A tyrosine on one of the target's strands is the landmark of this binding site, which also takes in neighbouring strands, a scattering of glutamates and a short loop. The target is a thioesterase domain-containing protein from Cellvibrio, possibly a single domain of it, and the binder is an antibody Fv. Nothing here comes from an assay: both the structures and the verdict on each variant are computed.

Target sequence: MNHSFDSVNNILTHHPLKALFNTHIRDYDSGRVVLELKTLDQFADIRRLRGTFGCIVDCLACIAGRDSIGDCSVSEYEINFHSSSFSHELVASASIEYSNTQCATYSCSIYAKEDSQNRLIAESQGTLFKN

Starting design: VH: EVQLVQSGAEVKKPGASVKVSCEASGYSLKFKPINWVRQATGQGPEWMGWMLPAVGKSGYAQKFQGRVTLTGDTSISTAYMELSSLRSEDTAVYYCARFVINREVGLTKAFGLWGRGTLVTVSS VL: DIVMTQSPSILSASVGDRVTITCRASQTNSNRLAWYQQKPAEAPKLLIYKASNLESGVPSRFSGSGSGTEFTLTISSLQPDDFGIYYCQQSTDDPTNFGQGTKVEIK

Predicted starting complex, target first:
């Protein structure tokens, strides 16, 4: 059994992101996390707001960074969008590229789930600072 | 093609300074730490420090603290290493390098992409 | 700092030989151990990272193993293109000490 899944699931259960998405952890290891997300039906309009992808990035980046720098916040980042059409179902992944005890860098990708191959809709890079 | 392109060889006298450039091509330098590693003839590589352009943070190996300054200019995708108060033992090839990224294994701290190196010769 | 000691310093071998290079750390570390090959007048080339992960494009005859303070690089069947100097590299919280190198010569 992977004990890290239980810890990440507890974080997700209490995370503000669940107000917008149903979330399910697909994979977690030191410095990386993959989530599946579904937009909640009562917030169908919100999925058109590109800002909601920032919420996804914030959540994944901080989960990915916690083994390295603990409780942390996104400092500076960018998001690049590659598609104008979105899906109710998303897969997002984040990886730590570098860290020391006080800061880290990450990359994050968000895909729309599709039948044969997931379609990249957004990419993000940024920095994390220890709280 | 992703690559790191370094400035040309330098010949310096003791006491001078040298500034080596490293231009990133084919990727965004902004959120990727750049590392500097030097190697004297017949010696192993020696890490000097890292610099993260987005936030202007750097960290230095203790041996070089006070003599090395690592900077970057994201508008031209270029990182710089400046070494001051040069001595003959600073004669070496200076490399810039970037960490390998593998989402399946996470943090690696291994250098997957290297510049070709810049020879700095310090002689009287 | 963690001192990395490689052995042997020089290794003479024939094409087809199985060769093993060892790297010993002065203190127990994480599994962030990498192996590099360097040919004359070239930058180091990454072969293995995190002790056993093969870098993309590196032939499968290269493998890495070990943990704690003792790590090995193995070339299962030495090829003419494999001569050169090999370095191990270990990173801690902030990087990174290299071994002094192992020269692999064709006998």

Heavy and light chain residues carry the prefixes H: and L:, while target residues have none. Numbering runs sequentially along each chain and follows no antibody scheme.

In the starting model, the tyrosine, Tyr98, is surrounded by H:Pro33, H:Trp50, H:Phe99, H:Leu107 and L:Asp94. Next to it, Glu97 meets H:Lys32 and H:Ile101, while H:Phe31 lies across the strands carrying Glu76 and Gln125. Each variant is made from the best design so far and compared with it.

## Variant 1: H:F31L

H:F31L is predicted to bind far worse. The CDR-H1 phenylalanine covers Glu76, Tyr77, Glu78, Gln125 and Gly126, and with leucine the complex has no reliable pose. A broad, flat ring probably suits this surface in a way that a branched aliphatic side chain cannot.

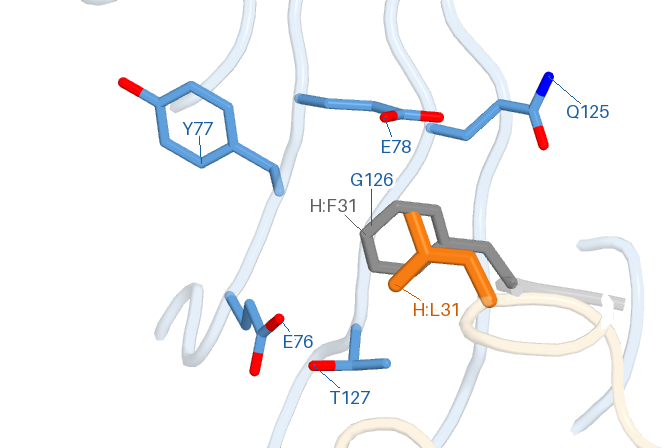
H:F31L near Glu76, Tyr77, Glu78 and Gln125, with the old side chain in gray, the new one in orange and target residues in blue. Here and below, any dashes link polar atoms that lie close in one sampled model; the discussion ignores those that don't recur across predictions.

## Variant 2: H:I101T

With H:I101T, the modelled interaction gets much weaker. The CDR-H3 isoleucine rests against Glu97, and the threonine variant cannot be placed with confidence. Threonine keeps the branching but is smaller and polar, so the position may need nonpolar bulk against the glutamate's carbon chain.

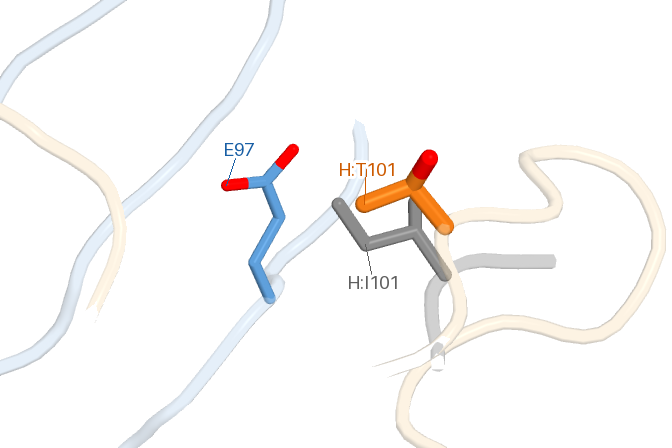
H:I101T beside Glu97.

## Variant 3: H:P33K

H:P33K is computed to be highly unfavorable. Proline at this CDR-H1 position sits against Tyr98 and Thr105, whereas lysine yields no dependable complex. A long, charged side chain is likely hard to accommodate so close to the tyrosine ring.

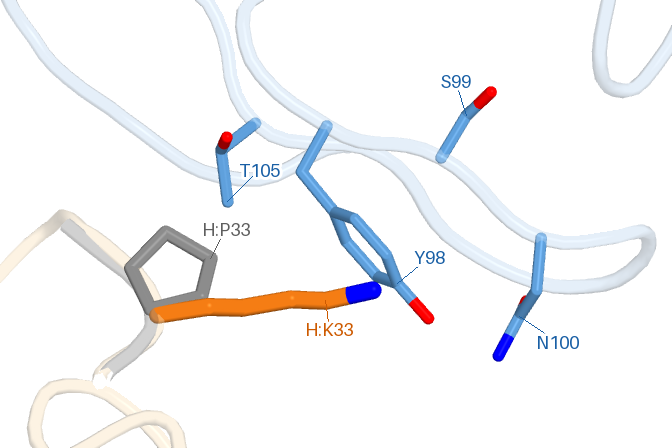
H:P33K laid onto the earlier design's pose, near Tyr98, Ser99, Asn100 and Thr105.

## Variant 4: H:K109W

H:K109W is predicted to bind worse. The lysine in CDR-H3 donates a hydrogen bond to the backbone of Ser99. The tryptophan variant's pose is uncertain, but a rigid indole would plausibly struggle to reach the same spot as a flexible amine.

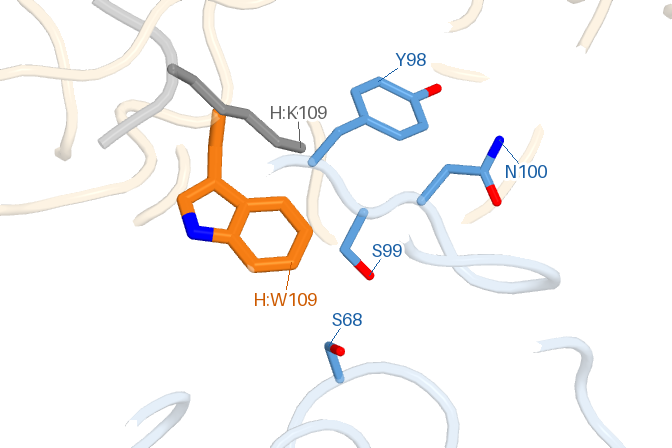
H:K109W with Ser68, Tyr98, Ser99 and Asn100.

## Variant 5: H:S28K/P33V

H:S28K/P33V strengthens the modelled interaction. In CDR-H1, H:Ser28 has no lasting contact with the target, while the new lysine lies along Glu78 and forms a salt bridge with it. H:Val33 keeps the proline's contact with Tyr98 but not with Thr105. Elsewhere, H:Trp50 loses its hydrogen bond to Tyr98 and H:Lys57 leaves Phe129.

The new charge pair is an appealing explanation, though neither mutation is tested alone. Both are carried forward.

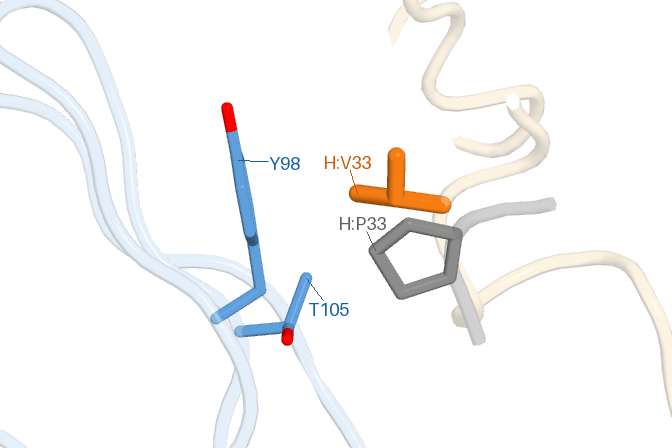
The H:P33V mutation beside Tyr98 and Thr105.

## Variant 6: H:F99L/L:D94Y

The pair H:F99L/L:D94Y is predicted to bind much worse. Beforehand, H:Phe99 in CDR-H3 leans on Tyr98, which L:Asp94 in CDR-L3 only grazes. Afterwards, no trustworthy pose emerges. Removing one ring or adding the other could each disturb the tyrosine's surroundings, and the effects cannot be separated.

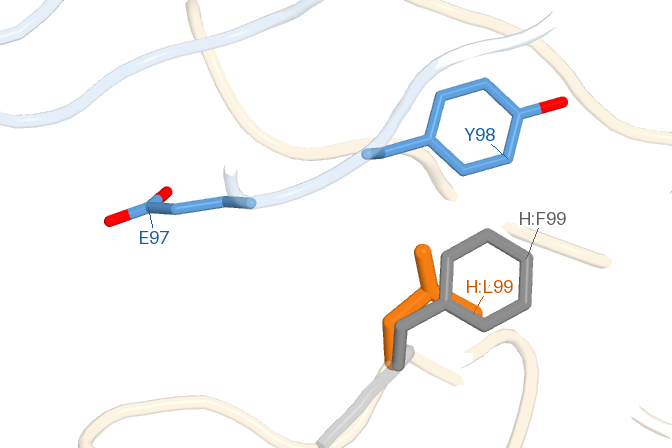
The H:F99L mutation laid onto the earlier design's pose, near Glu97 and Tyr98.

## Variant 7: H:L107I

H:L107I is computed to be favorable. Leucine at this CDR-H3 position touches Tyr98, and isoleucine reaches Ile96 as well. H:Val55 and H:Lys57 also settle against Phe129, and L:Asp94 regains a hydrogen bond to Tyr98. Moving the branch closer to the backbone seems to fit this nonpolar patch more closely without adding size. The mutation joins the best design so far.

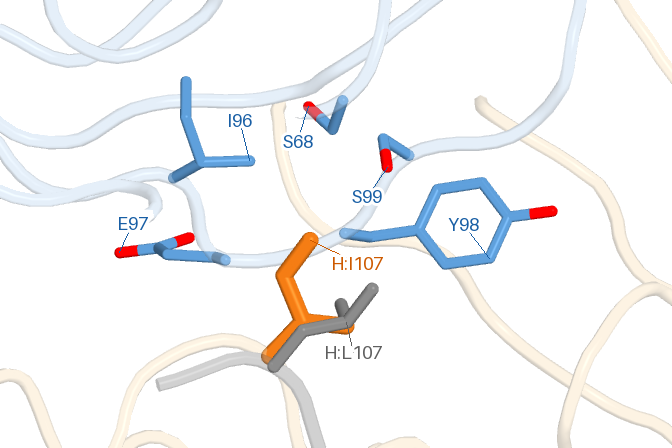
H:L107I near Ile96, Glu97, Tyr98 and Ser99.

## Variant 8: H:F31S

The modelled interaction is far weaker with H:F31S. Serine hydrogen-bonds to Glu76 and still touches Gln125 and Gly126, but gives up the ring's contacts with Tyr77 and Glu78. H:Lys28 no longer lies along Glu78, and the L:Asp94 hydrogen bond disappears.

H:Ala54 now meets Glu76 and H:Arg103 pairs with Glu97, yet these gains apparently cannot replace the surface that the ring covers.

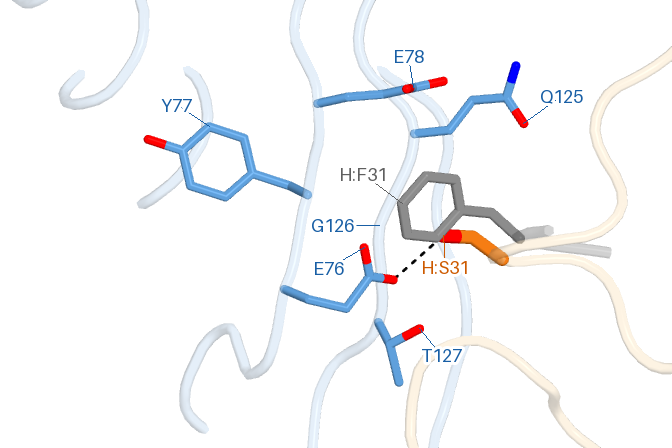
H:F31S with Glu76, Tyr77, Glu78, Gln125 and Gly126.

## Variant 9: H:L52F/G106R

H:L52F/G106R is predicted to bind worse. In CDR-H2, phenylalanine keeps the leucine's contact with Thr105 but trades Thr127 for Tyr98, Cys103 and Ala104. In CDR-H3, where glycine only brushes Ile96, arginine forms a salt bridge with Asp29 and a hydrogen bond to the Ser30 backbone. It also presses against the like-charged Arg32.

Although H:Lys30 and H:Lys32 gain contacts with Glu76 and Glu97, H:Val55 leaves Phe129, H:Ile107 leaves Tyr98 and H:Lys109 loses its bond to Ser99. Repulsion or displacement by either larger side chain may outweigh the additions.

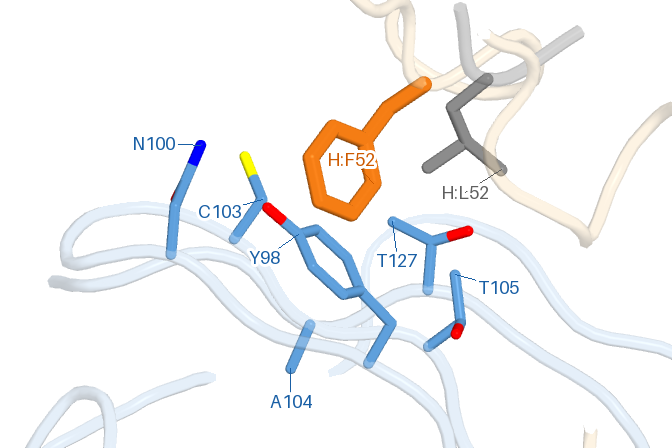
The H:L52F mutation among Tyr98, Cys103, Ala104, Thr105 and Thr127.

## Variant 10: H:K28S/L:D94T

H:K28S/L:D94T is computed to be strongly unfavorable. It removes the lysine that pairs with Glu78 and the aspartate that hydrogen-bonds to Tyr98, and the resulting pose is unreliable. This fits a useful role for H:Lys28, but the light chain change could be responsible too.

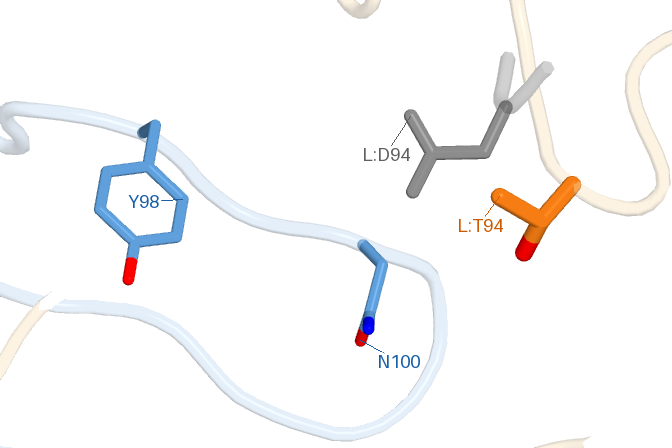
The L:D94T mutation near Tyr98 and Asn100.

## Variant 11: H:K30G

H:K30G weakens the modelled interaction. This CDR-H1 lysine makes only glancing contact with Glu76, glycine makes no steady contact, and the L:Asp94 hydrogen bond to Tyr98 is lost. The lysine may attract the acidic strand from a distance, and glycine could also loosen the loop.

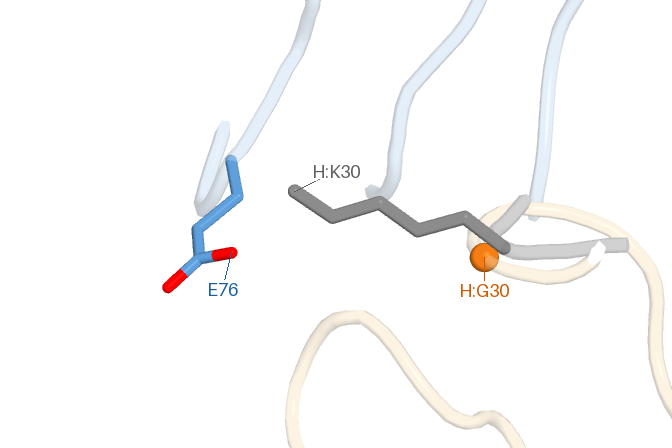
H:K30G near Glu76.

## Variant 12: H:V55Q

H:V55Q leaves predicted binding about the same. The CDR-H2 valine lies against Thr127 and Phe129. Glutamine stays against Thr127 and hydrogen-bonds to it and to the Leu128 backbone, but lets go of Phe129, as does H:Lys57. The L:Asp94 hydrogen bond also goes. Polar gains seem to balance the losses, and valine is retained.

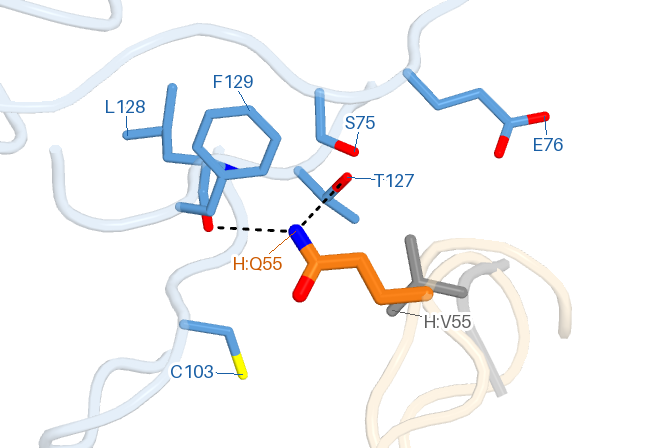
H:V55Q near Glu76, Thr127, Leu128 and Phe129.

## Variant 13: H:K30L

H:K30L is predicted to bind worse. Leucine replaces the lysine's faint contact with Glu76 with nothing stable. H:Arg103 gains a salt bridge to Glu97, while H:Val55 and H:Lys57 both leave Phe129. Since glycine and leucine both lower predicted binding, the missing positive charge is a likelier common cause than size or flexibility.

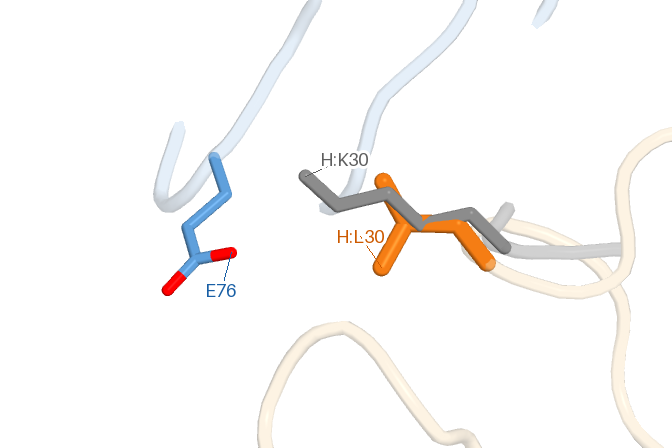
H:K30L near Glu76.

## Variant 14: H:L52H

With H:L52H, the modelled interaction weakens sharply. Leucine spans Thr105 and Thr127, and histidine gives no convincing pose. The threonines can offer methyl groups to an aliphatic partner, which a flat, polar ring may match poorly. The phenylalanine of variant 9 is consistent with a shape preference, although it came with another mutation.

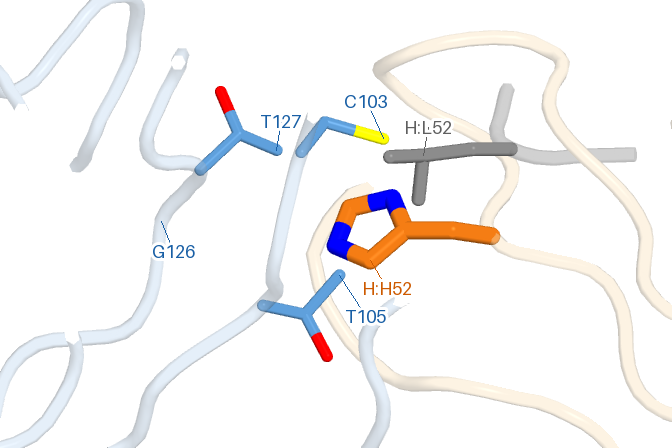
H:L52H with Cys103, Thr105, Gly126 and Thr127.

## Variant 15: H:F31A/G106A

H:F31A/G106A is computed to be very unfavorable. It strips away the ring that reaches from Glu76 to Gly126 and adds a methyl where glycine skims Ile96. No pose can be trusted. Given variants 1 and 8, losing the phenylalanine is probably enough to explain this, leaving the effect of H:G106A unknown.

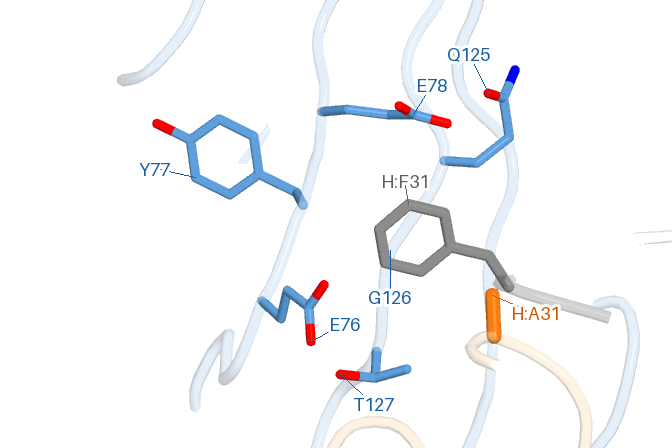
The H:F31A mutation with Glu76, Tyr77, Glu78, Gln125 and Gly126.

## Variant 16: H:R103Y

H:R103Y is predicted to bind worse. The CDR-H3 arginine lies against Ser95 and Ser107 and hydrogen-bonds to the latter. Tyrosine touches both serines and Glu97, shifting the hydrogen bond to the glutamate. H:Lys30 gains a salt bridge with Glu78, and L:Asp94 loses its bond to Tyr98. These exchanges do not clearly explain the decline, but removing a positive charge near Glu97 may contribute.

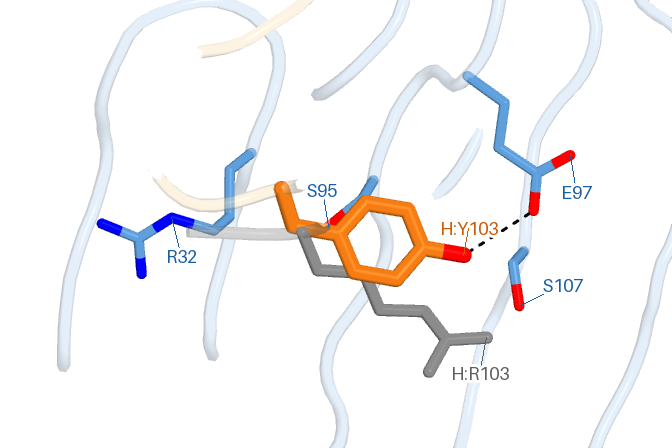
H:R103Y with Arg32, Ser95, Glu97 and Ser107.

## Variant 17: L:P95S

With L:P95S, the modelled interaction gets stronger. Neither proline nor serine at this CDR-L3 position has a steady contact with the target. However, H:Trp50 and L:Asp93 now meet Asn100, and H:Arg103 forms a salt bridge with Glu97, while L:Asp94 gives up its hydrogen bond to Tyr98. The effect looks indirect: releasing the proline's backbone constraint may let CDR-L3 settle against the target's loop. The mutation is kept.

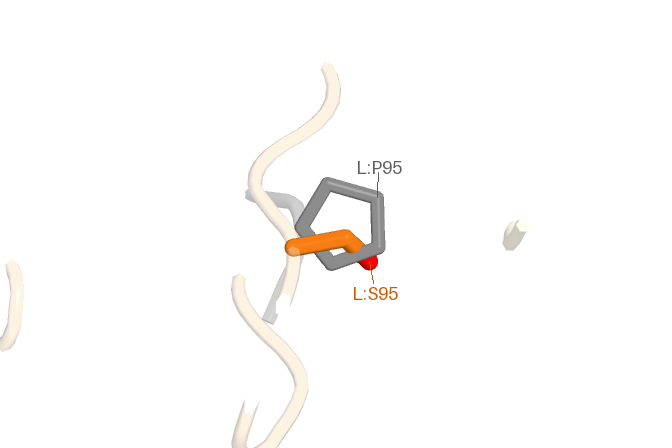
L:P95S, with no target residue close enough to be drawn.

## What the predictions favor

The best design overall is variant 17, which carries H:S28K/P33V/L107I and L:P95S. It is predicted to bind far better than the starting design, and its interface is modelled with confidence.

Final design: VH: EVQLVQSGAEVKKPGASVKVSCEASGYKLKFKVINWVRQATGQGPEWMGWMLPAVGKSGYAQKFQGRVTLTGDTSISTAYMELSSLRSEDTAVYYCARFVINREVGITKAFGLWGRGTLVTVSS VL: DIVMTQSPSILSASVGDRVTITCRASQTNSNRLAWYQQKPAEAPKLLIYKASNLESGVPSRFSGSGSGTEFTLTISSLQPDDFGIYYCQQSTDDSTNFGQGTKVEIK

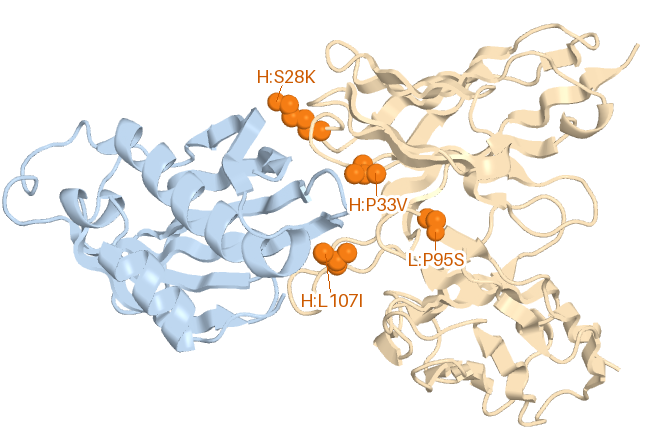
The whole final complex, with the target in pale blue, the binder in pale orange and the side chains that differ from the start as orange spheres.

The predictions most consistently favor a broad aromatic ring at H:Phe31, covering the strands around Tyr77 and Gly126. They also favor nonpolar side chains of the right shape in the centre: H:Val33, H:Phe99 and H:Ile107 around Tyr98, H:Ile101 against Glu97, and H:Leu52 across Thr105 and Thr127. The evidence for H:Val33 and H:Phe99 comes from paired mutations and is less direct.

The glutamates appear to want positive partners. In the final model, H:Lys28 pairs with Glu78, H:Lys30 with Glu76, and H:Lys32 and H:Arg103 with Glu97, while H:Lys109 reaches the Ser99 backbone. Serine is favored over proline at L:95, with L:Asp93 meeting Asn100 and L:Asp94 hydrogen-bonding to Thr101. H:55 accepts either valine or glutamine.

The changes to avoid are shrinking H:Phe31, putting lysine at H:33, making H:Leu52 or H:Ile101 polar, and removing the charge from H:Lys30, H:Arg103 or H:Lys109. A positive side chain beside the target's Arg32 also deserves caution. New salt bridges and hydrogen bonds turn up in variants predicted to bind worse, so they are best judged together with the packing they displace.